The target is a JAB domain-containing protein from Paenibacillus.

Target sequence: MPASHETRQEIWLCASCKKQISEHLTSGLPYETCGVLQGRADMDGLWIDNFIPIRNAAPDPLHHFSLHPEDWTKACLRGDSLIGLFHSHPHSPPLPSSEDLRQLPLFAGMLGVYLIGSPDGDDGEIELNGYRIRQGSDGGYTLQPAVIRHG

Starting nanobody, numbered sequentially along the chain: QVQLQESGGGLVQAGGSLRLSCTTSGFTGPIFLVSWFRQAPGEEREFVGAIFPSADSTYYADSVKGRFTISRDNAKNTFYLQMNSLKTEDTAVYYCAAIDGSNYYRGGRKRDLYWGQGTQVTVSS

Computed backbone of the complex, before any changes:
């Protein structure tokens, strides 16, 4: 039999959220940008319905990101449904790096989705990849590629 | 039932020190975030600092960096805010807040956010 239907859970991204992500990524070039995602999950997927841009507080923002601690703490404390994390790769494909995977345990206990974006050509478009945050049988966390649906 | 109880506030002269406590009870799993906020009369609540206990990471507002330190004592289920070199502008009611981190996957559900009742800190010149 093929893999379980549970592995088909999709990520739904609202049009305004995609626009906000694209503007945040583009306006922050050449630096890495980041933000948090709000929404919900049900049996049919993970729905992202709000994006909160977060200042990048890394000492070297050309190559790293660190969520600005005040912005990040306030996002965690607002009582909204925080379901995910976004950051950009200004100079590489939107694929998880070894550093992204090493840092994943910092967020994995409370987040279900991870978006990574990169600039796509000269026209201000972005390439955006989505990943589900999953915990394996050994207790470690992984990023499972998922289809992003736009609605 | 989850509860947060602040204590340790009081009156102190400028340049002095106080240690605030935030005692936690009723959490069924790990705490994701404990944060301190303060509110002066007529102002909005202001972020002071936070600790992410599982990452052992602390963060501070620029206005308190180098003067305030957040720490924890797991045996007492207590988080501390050590406040040194106090200034009159530090006068406020101080609140602790916490987010429950007991679920590994929280999509679509409101996070459980808990606040204490606050403790008054008054810094006299």
């Amino acid at each position: 039999m093929p893999a379980s239907h549970e592995t088909r859970q999709e990520i739904w991204l609202c049009a305004s959220c995609k626009k906000q992500i694209s503007e945040h990524l583009t306006s922050g070039l050449p630096y890495e940008t980041c933000g948090v995602l709000q929404g919900r999950a049900d049996m049919d997927g993970l729905w992202i319905d709000n994006f909160i841009p977060i200042r990048n507080a890394a000492p070297d923002p050309l190559h790293h990101f660190s969520l600005h601690p005040e912005d990040w703490t306030k996002a965690c404390l607002r009582g909204d449904s925080l379901i995910g994390l976004f950051h950009s790769h200004p100079h590489s494909p939107p694929l998880p790096s070894s550093e992204d995977l090493r840092q994943l345990p910092l967020f994995a206990g409370m987040l279900g989705v991870y978006l990574i974006g990169s600039p796509d050509g000269d026209d201000g478009e972005i390439e955006l990849n989505g990943y589900r945050i999953r915990q394996g049988s050994d207790g470690g966390y992984t990023l499972q590629p998922a289809v992003i649906r736009h609605g | 039932q989850v509860q947060l109880q602040e204590s340790g506030g009081g009156l102190v002269q400028a340049g002095g020190s106080l240690r605030l406590s935030c005692t936690t009870s009723g959490f069924t799993g790990p705490i994701f975030l404990v944060s301190w906020f303060r509110q002066a009369p007529g102002e909005e609540r202001e972020f002071v600092g936070a600790i992410f206990p599982s990452a052992d990471s602390t963060y501070y507002a620029d206005s308190v960096k180098g003067r305030f330190t957040i720490s924890r004592d797991n045996a007492k289920n207590t988080f501390y805010l050590q406040m040194n070199s106090l200034k009159t502008e530090d006068t406020a009611v101080y609140y602790c807040a916490a987010i429950d981190g007991s679920n590994y996957y929280r999509g679509g559900r409101k996070r459980d956010l808990y606040w204490g009742q606050g403790t008054q800190v008054t810094v006299s010149s």

Every structure and effect described here comes from computational prediction rather than measurement.

## Variant 1: L33Y and R111W

Problem: What happens when the binder takes two aromatics, L33Y in CDR1 and R111W in CDR3?

Solution: Predicted affinity decreases. L33 rests against target T73 and L77, and R111 against target M110. The variant cannot be placed reliably, so contacts implicate neither mutation individually. The starting design remains the template, replaced only when a variant outperforms it.

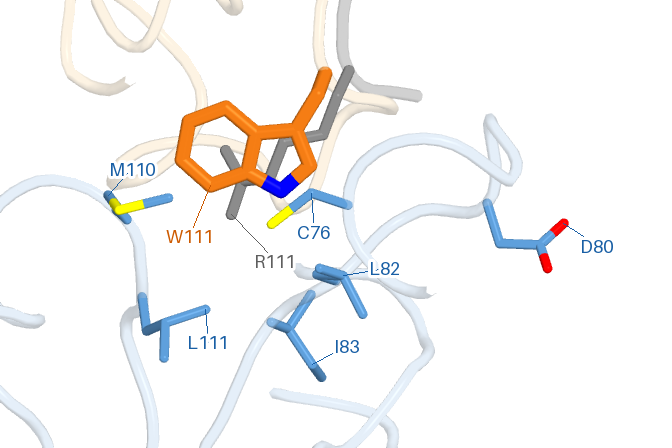
R111W near target C76, L82 and M110, with the old side chain gray, the new one orange and target residues blue. In every panel, a dashed line is a polar contact in that particular model; the description keeps to bonds found in a majority of the models.

## Variant 2: Y105H

Problem: Does the smaller ring of Y105H matter in CDR3?

Solution: Predicted binding is essentially unchanged. Tyrosine lies against target G112, whereas histidine finds no stable partner, suggesting that this contact contributes little here. Y105 stays.

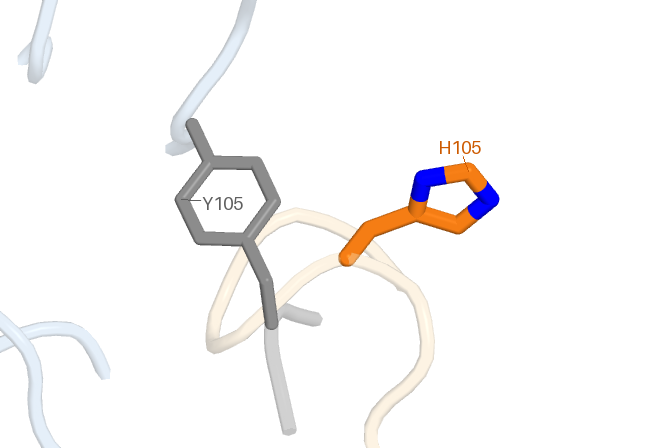
Y105H, with the old binder overlaid on the new pose and no target residue close enough to draw.

## Variant 3: G101N

Problem: What does G101N do by adding a polar side chain to CDR3?

Solution: It is predicted to improve binding and joins the template. Both residues only graze target G109, but the pose shifts. Binder N103 gains hydrogen bonds to the target backbone at G109 and L111, as does binder Y105 at L82. Replacing flexible glycine may favor this loop arrangement.

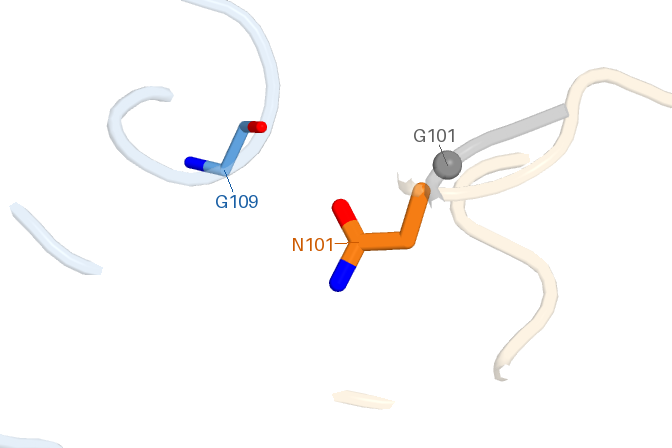
G101N beside target G109.

## Variant 4: K110R

Problem: How does K110R, which preserves a positive charge in CDR3, fare?

Solution: It roughly matches the template in silico and is set aside. Lysine has no consistent partner, while arginine brushes target D80 and binder R106 meets target Y141. These additions apparently count for little.

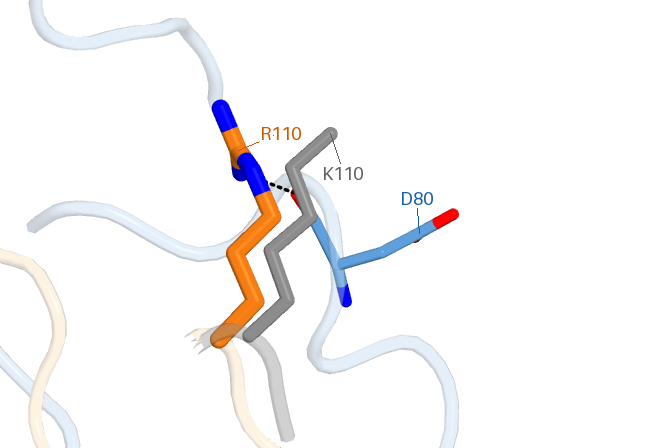
K110R beside target D80.

## Variant 5: R111K

Problem: What about the reverse exchange next door, R111K?

Solution: Predicted affinity holds steady, so R111 stays. Lysine keeps the contact with target M110 but hydrogen-bonds to the target backbone at G79 instead of L82 and M110. Binder K110 gains a salt bridge to target D80, perhaps offsetting hydrogen bonds lost by binder N103 and Y105.

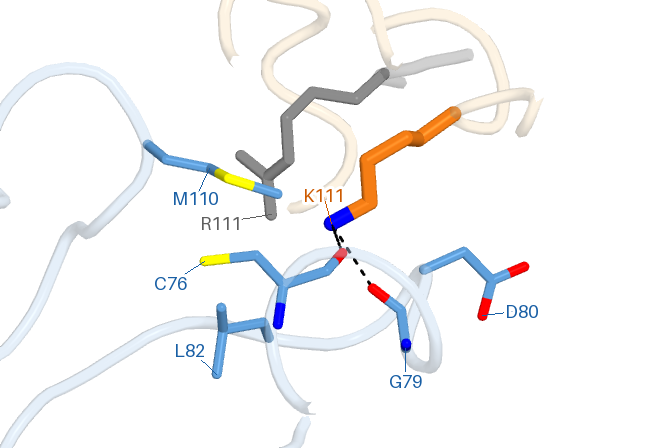
R111K among target G79, D80, L82 and M110.

## Variant 6: F52I and I99V

Problem: What follows from shrinking two hydrophobic residues, with F52I in CDR2 and I99V in CDR3?

Solution: The pair is expected to enhance affinity, and both are kept. F52 sits against target W72, whereas I52 skims W72, P105 and L106. Valine lightens position 99's contacts with target C76, L77 and M110, and binder L33 gains contact with C76. Less bulk may ease the fit, though neither mutation can be credited alone.

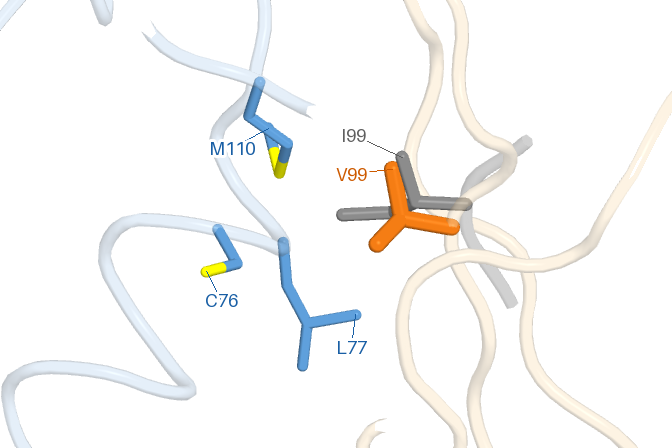
I99V beside target C76, L77 and M110.

## Variant 7: N103Y

Problem: How does CDR3 respond to the aromatic ring of N103Y?

Solution: Modelled binding hardly changes, and N103 stays. Asparagine grazes target A108 and G109, while tyrosine lies along target M110, L111 and G112 and hydrogen-bonds to the L111 backbone. Binder R111 loses its bond to target G79. Extra contact alone does not guarantee a gain.

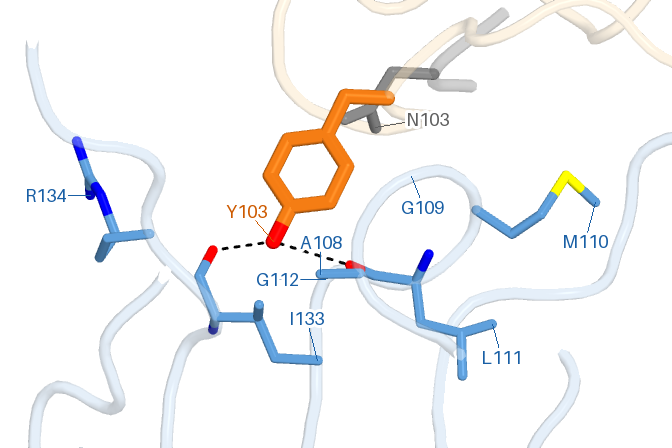
N103Y near target G109, M110, L111 and G112.

## Variant 8: Y59V

Problem: What is the effect of Y59V, a short branched replacement in CDR2?

Solution: The variant underperforms in silico and is dropped. Both residues contact target P69, though a flat ring may cover proline better. Binder R111 loses its hydrogen bond to target G79, but the same loss accompanies N103Y without a net penalty.

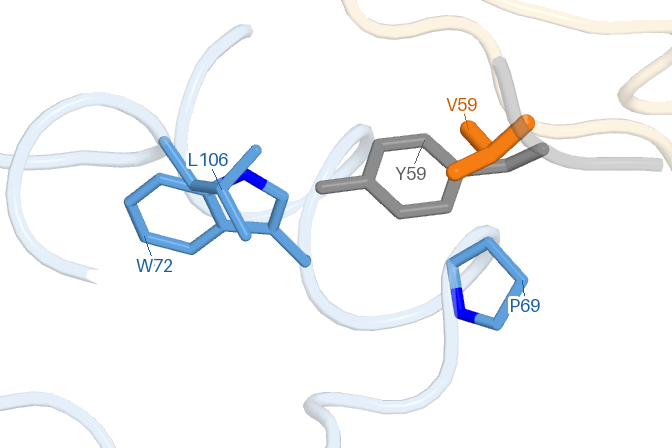
Y59V near target P69, W72 and L106.

## Variant 9: R111S

Problem: What if R111S makes this CDR3 position small and neutral?

Solution: Predicted affinity increases, and the template adopts serine. Arginine's packing and hydrogen bond with target G79 disappear, contact with target M110 persists, and binder Y105 settles against target L82. Since lysine makes little difference here, a short, uncharged side chain may be what helps the loop fit.

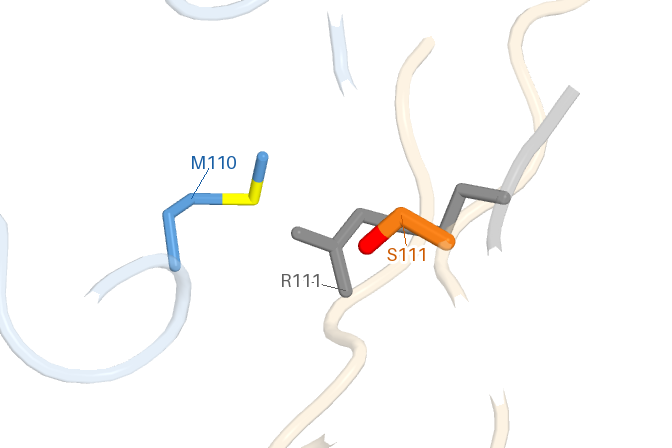
R111S beside target M110, with the old binder overlaid on the new pose.

## Variant 10: D100E and Y104P

Problem: How do D100E and Y104P act together in CDR3?

Solution: They are predicted to impair binding severely and are discarded. Position 100 loses its faint touch on target M110, while proline, like tyrosine, only skims the target around A41. The pose shifts, separating binder F32 from target C76 and binder Y105 from target L82. Proline may distort the loop, but its effect is not isolated.

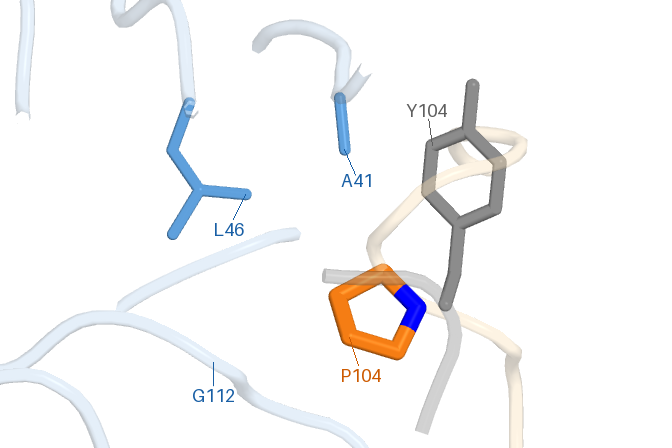
Y104P near target A41, L46 and G112, with the old binder overlaid on the new pose.

## Variant 11: Y104I and R106I

Problem: What comes of two CDR3 isoleucines, Y104I and R106I?

Solution: Predicted affinity decreases sharply, and neither is kept. Y104 only brushes target A41, but R106 lies along target I133 to Q135 and hydrogen-bonds to the backbone of A108, L111 and I133. An isoleucine side chain cannot make such bonds, a plausible cause, although the double mutant yields no dependable pose.

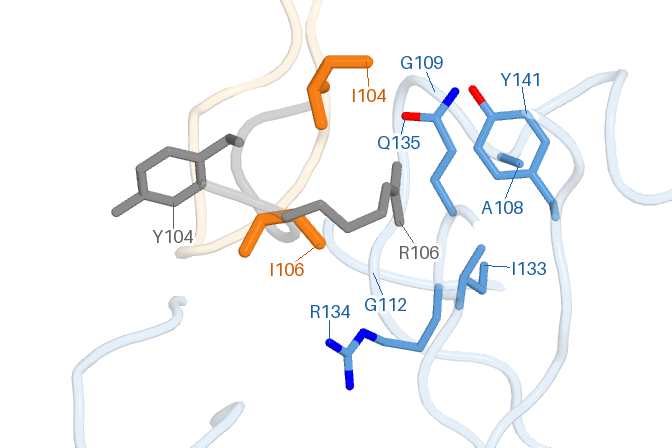
Y104I and R106I near target A108, I133, R134 and Q135.

## Variant 12: A50K

Problem: How does A50K, in CDR2, compare with the template?

Solution: It is expected to reduce affinity greatly, so A50 stays. Alanine just reaches T73 on a target helix. A long, charged lysine probably lacks room there, though no reliable pose is available to show it.

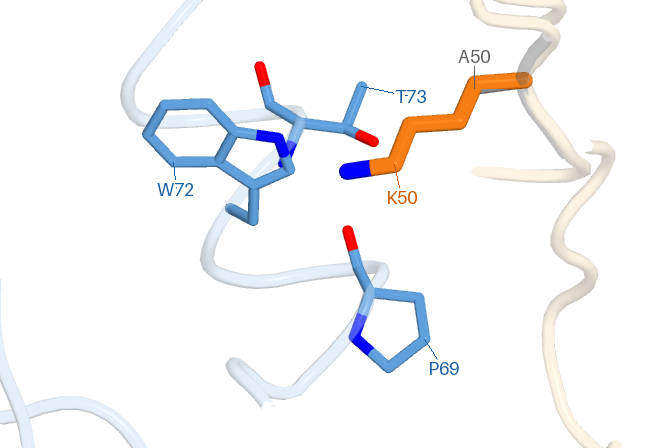
A50K near target P69, W72 and T73, with the variant overlaid on the earlier pose.

## Variant 13: F32L

Problem: What happens when F32L makes this CDR1 side chain aliphatic?

Solution: It underperforms badly in silico and is rejected. Phenylalanine spans target W72, C76, L106, F107 and M110, while leucine retains only M110. The pose shifts, and despite a new hydrogen bond from binder S35 to target T73, neighboring packing is lost. Leucine seems too small for this hydrophobic patch.

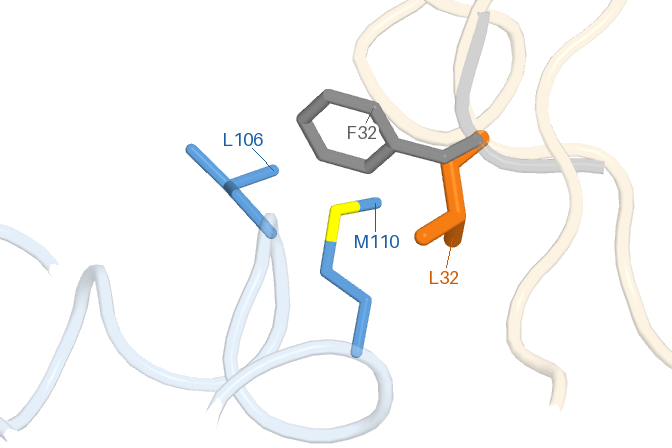
F32L near target L106 and M110, with the old binder overlaid on the new pose.

## Variant 14: L33Y

Problem: What does L33Y do on its own?

Solution: A large decrease in affinity is predicted, and L33 stays. Tyrosine retains leucine's contacts with target T73 and C76, adding packing and a backbone hydrogen bond at target L77. However, binder F32 loses C76, suggesting that the larger ring disturbs its neighbor.

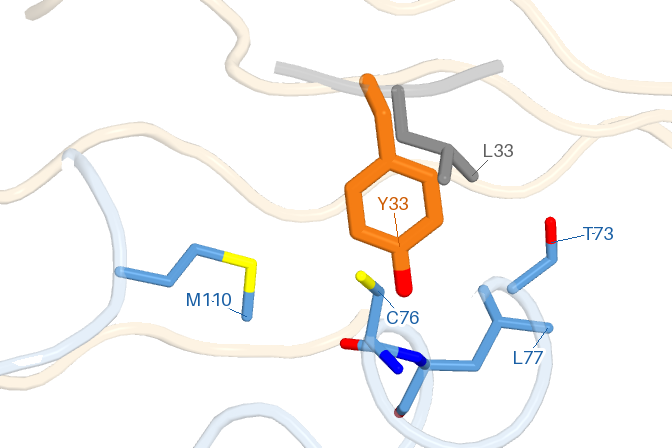
L33Y among target T73, C76, L77 and M110.

## Variant 15: L113A

Problem: How does trimming a late CDR3 side chain with L113A play out?

Solution: It is predicted to improve binding greatly and enters the template. Alanine, like leucine, contacts target L77. In CDR2, I52 gains packing with target L106 and A55 with target P105, whose backbone accepts a hydrogen bond from binder S54. Binder Y105 leaves target A41 and L82. Removing bulk may let CDR2 sit closer.

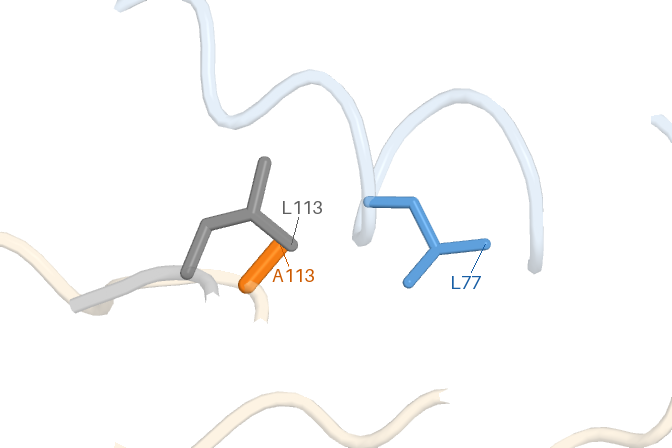
L113A beside target L77.

## Variant 16: K110G

Problem: What results when K110G removes a CDR3 side chain?

Solution: Predicted affinity decreases, so K110 stays. Its hydrogen bond to target S81 vanishes, binder S102 loses target G109 and M110, and binder Y104 loses target R40. Arginine is tolerated on an earlier template, so glycine's flexibility or missing polar group may be responsible.

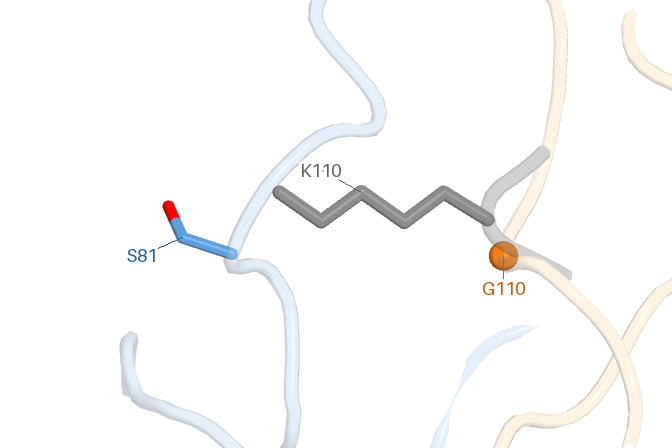
K110G beside target S81.

## Variant 17: F32M

Problem: How does the flexible hydrophobic chain of F32M fare in CDR1?

Solution: It is predicted to impair binding strongly, and F32 stays. Methionine keeps target G109 and M110 but loses W72, C76, L106 and F107, while binder S102 and Y104 also shed contacts. Together with F32L, this suggests that the patch needs a broad aromatic ring.

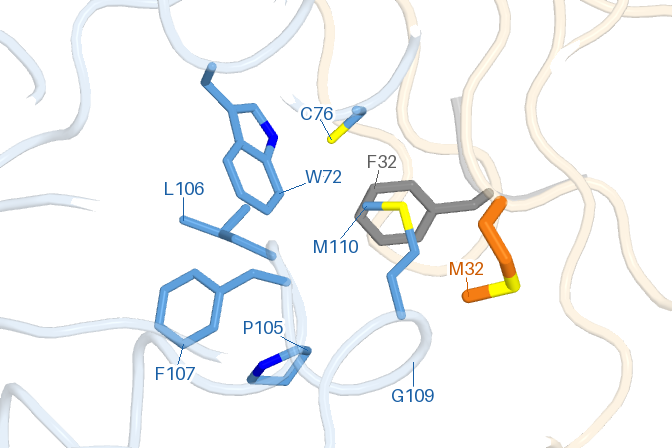
F32M among target W72, C76, L106, F107 and M110.

## Variant 18: S54I

Problem: Does replacing a CDR2 hydroxyl through S54I make a difference?

Solution: Expected affinity is about the same, and S54 stays. Its hydrogen bond to the target P105 backbone becomes a glancing contact. Binder N103 takes over from S102 in bonding to target G109 and adds hydrogen bonds to target Q135 and Y141, possibly compensating.

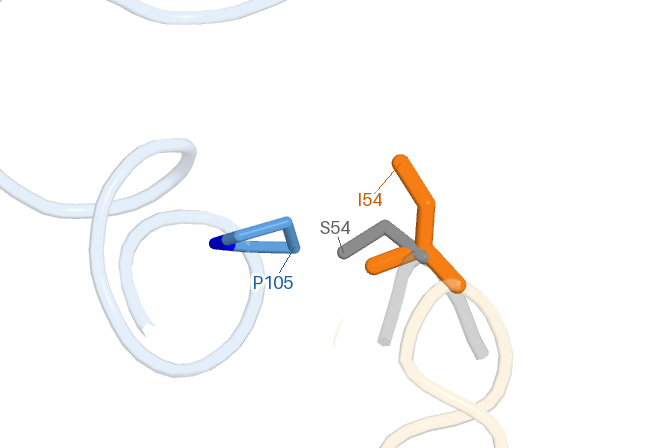
S54I beside target P105.

## The final design

The best design carries F52I, I99V, G101N, R111S and L113A, and far outperforms the start in silico.

Final sequence: QVQLQESGGGLVQAGGSLRLSCTTSGFTGPIFLVSWFRQAPGEEREFVGAIIPSADSTYYADSVKGRFTISRDNAKNTFYLQMNSLKTEDTAVYYCAAVDNSNYYRGGRKSDAYWGQGTQVTVSS

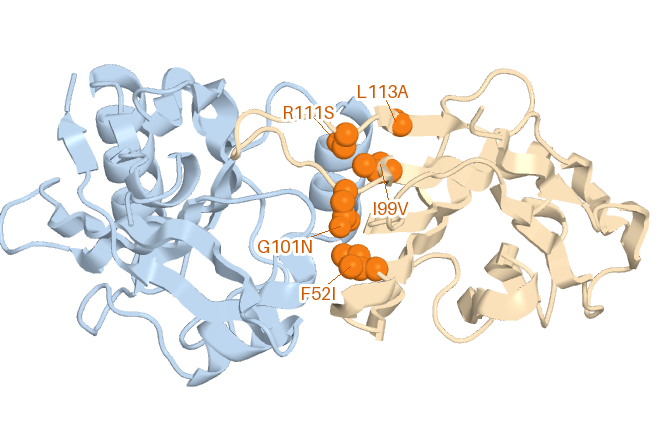
The final complex, with the target pale blue, the binder pale orange and the mutated side chains as orange spheres.

The predictions favor a binder centered on aromatic F32, covering the target's W72, C76, L106, F107 and M110. Along the target helix from P69 to L77, they favor leucine at binder position 33, tyrosine at 59 and alanine at 50 and 113, alongside framework F37, F47 and W115. I52 and V99 are supported as a pair. In CDR3, they favor N101, a small S111 and lysine or arginine at 110.

They argue against aliphatic replacements at 32, tyrosine at 33, lysine at 50, valine at 59, glycine at 110, and the pairs D100E with Y104P and Y104I with R106I. Overall, predicted binding benefits more from preserving the aromatic core and trimming selected neighbors than from adding bulk to gain contacts.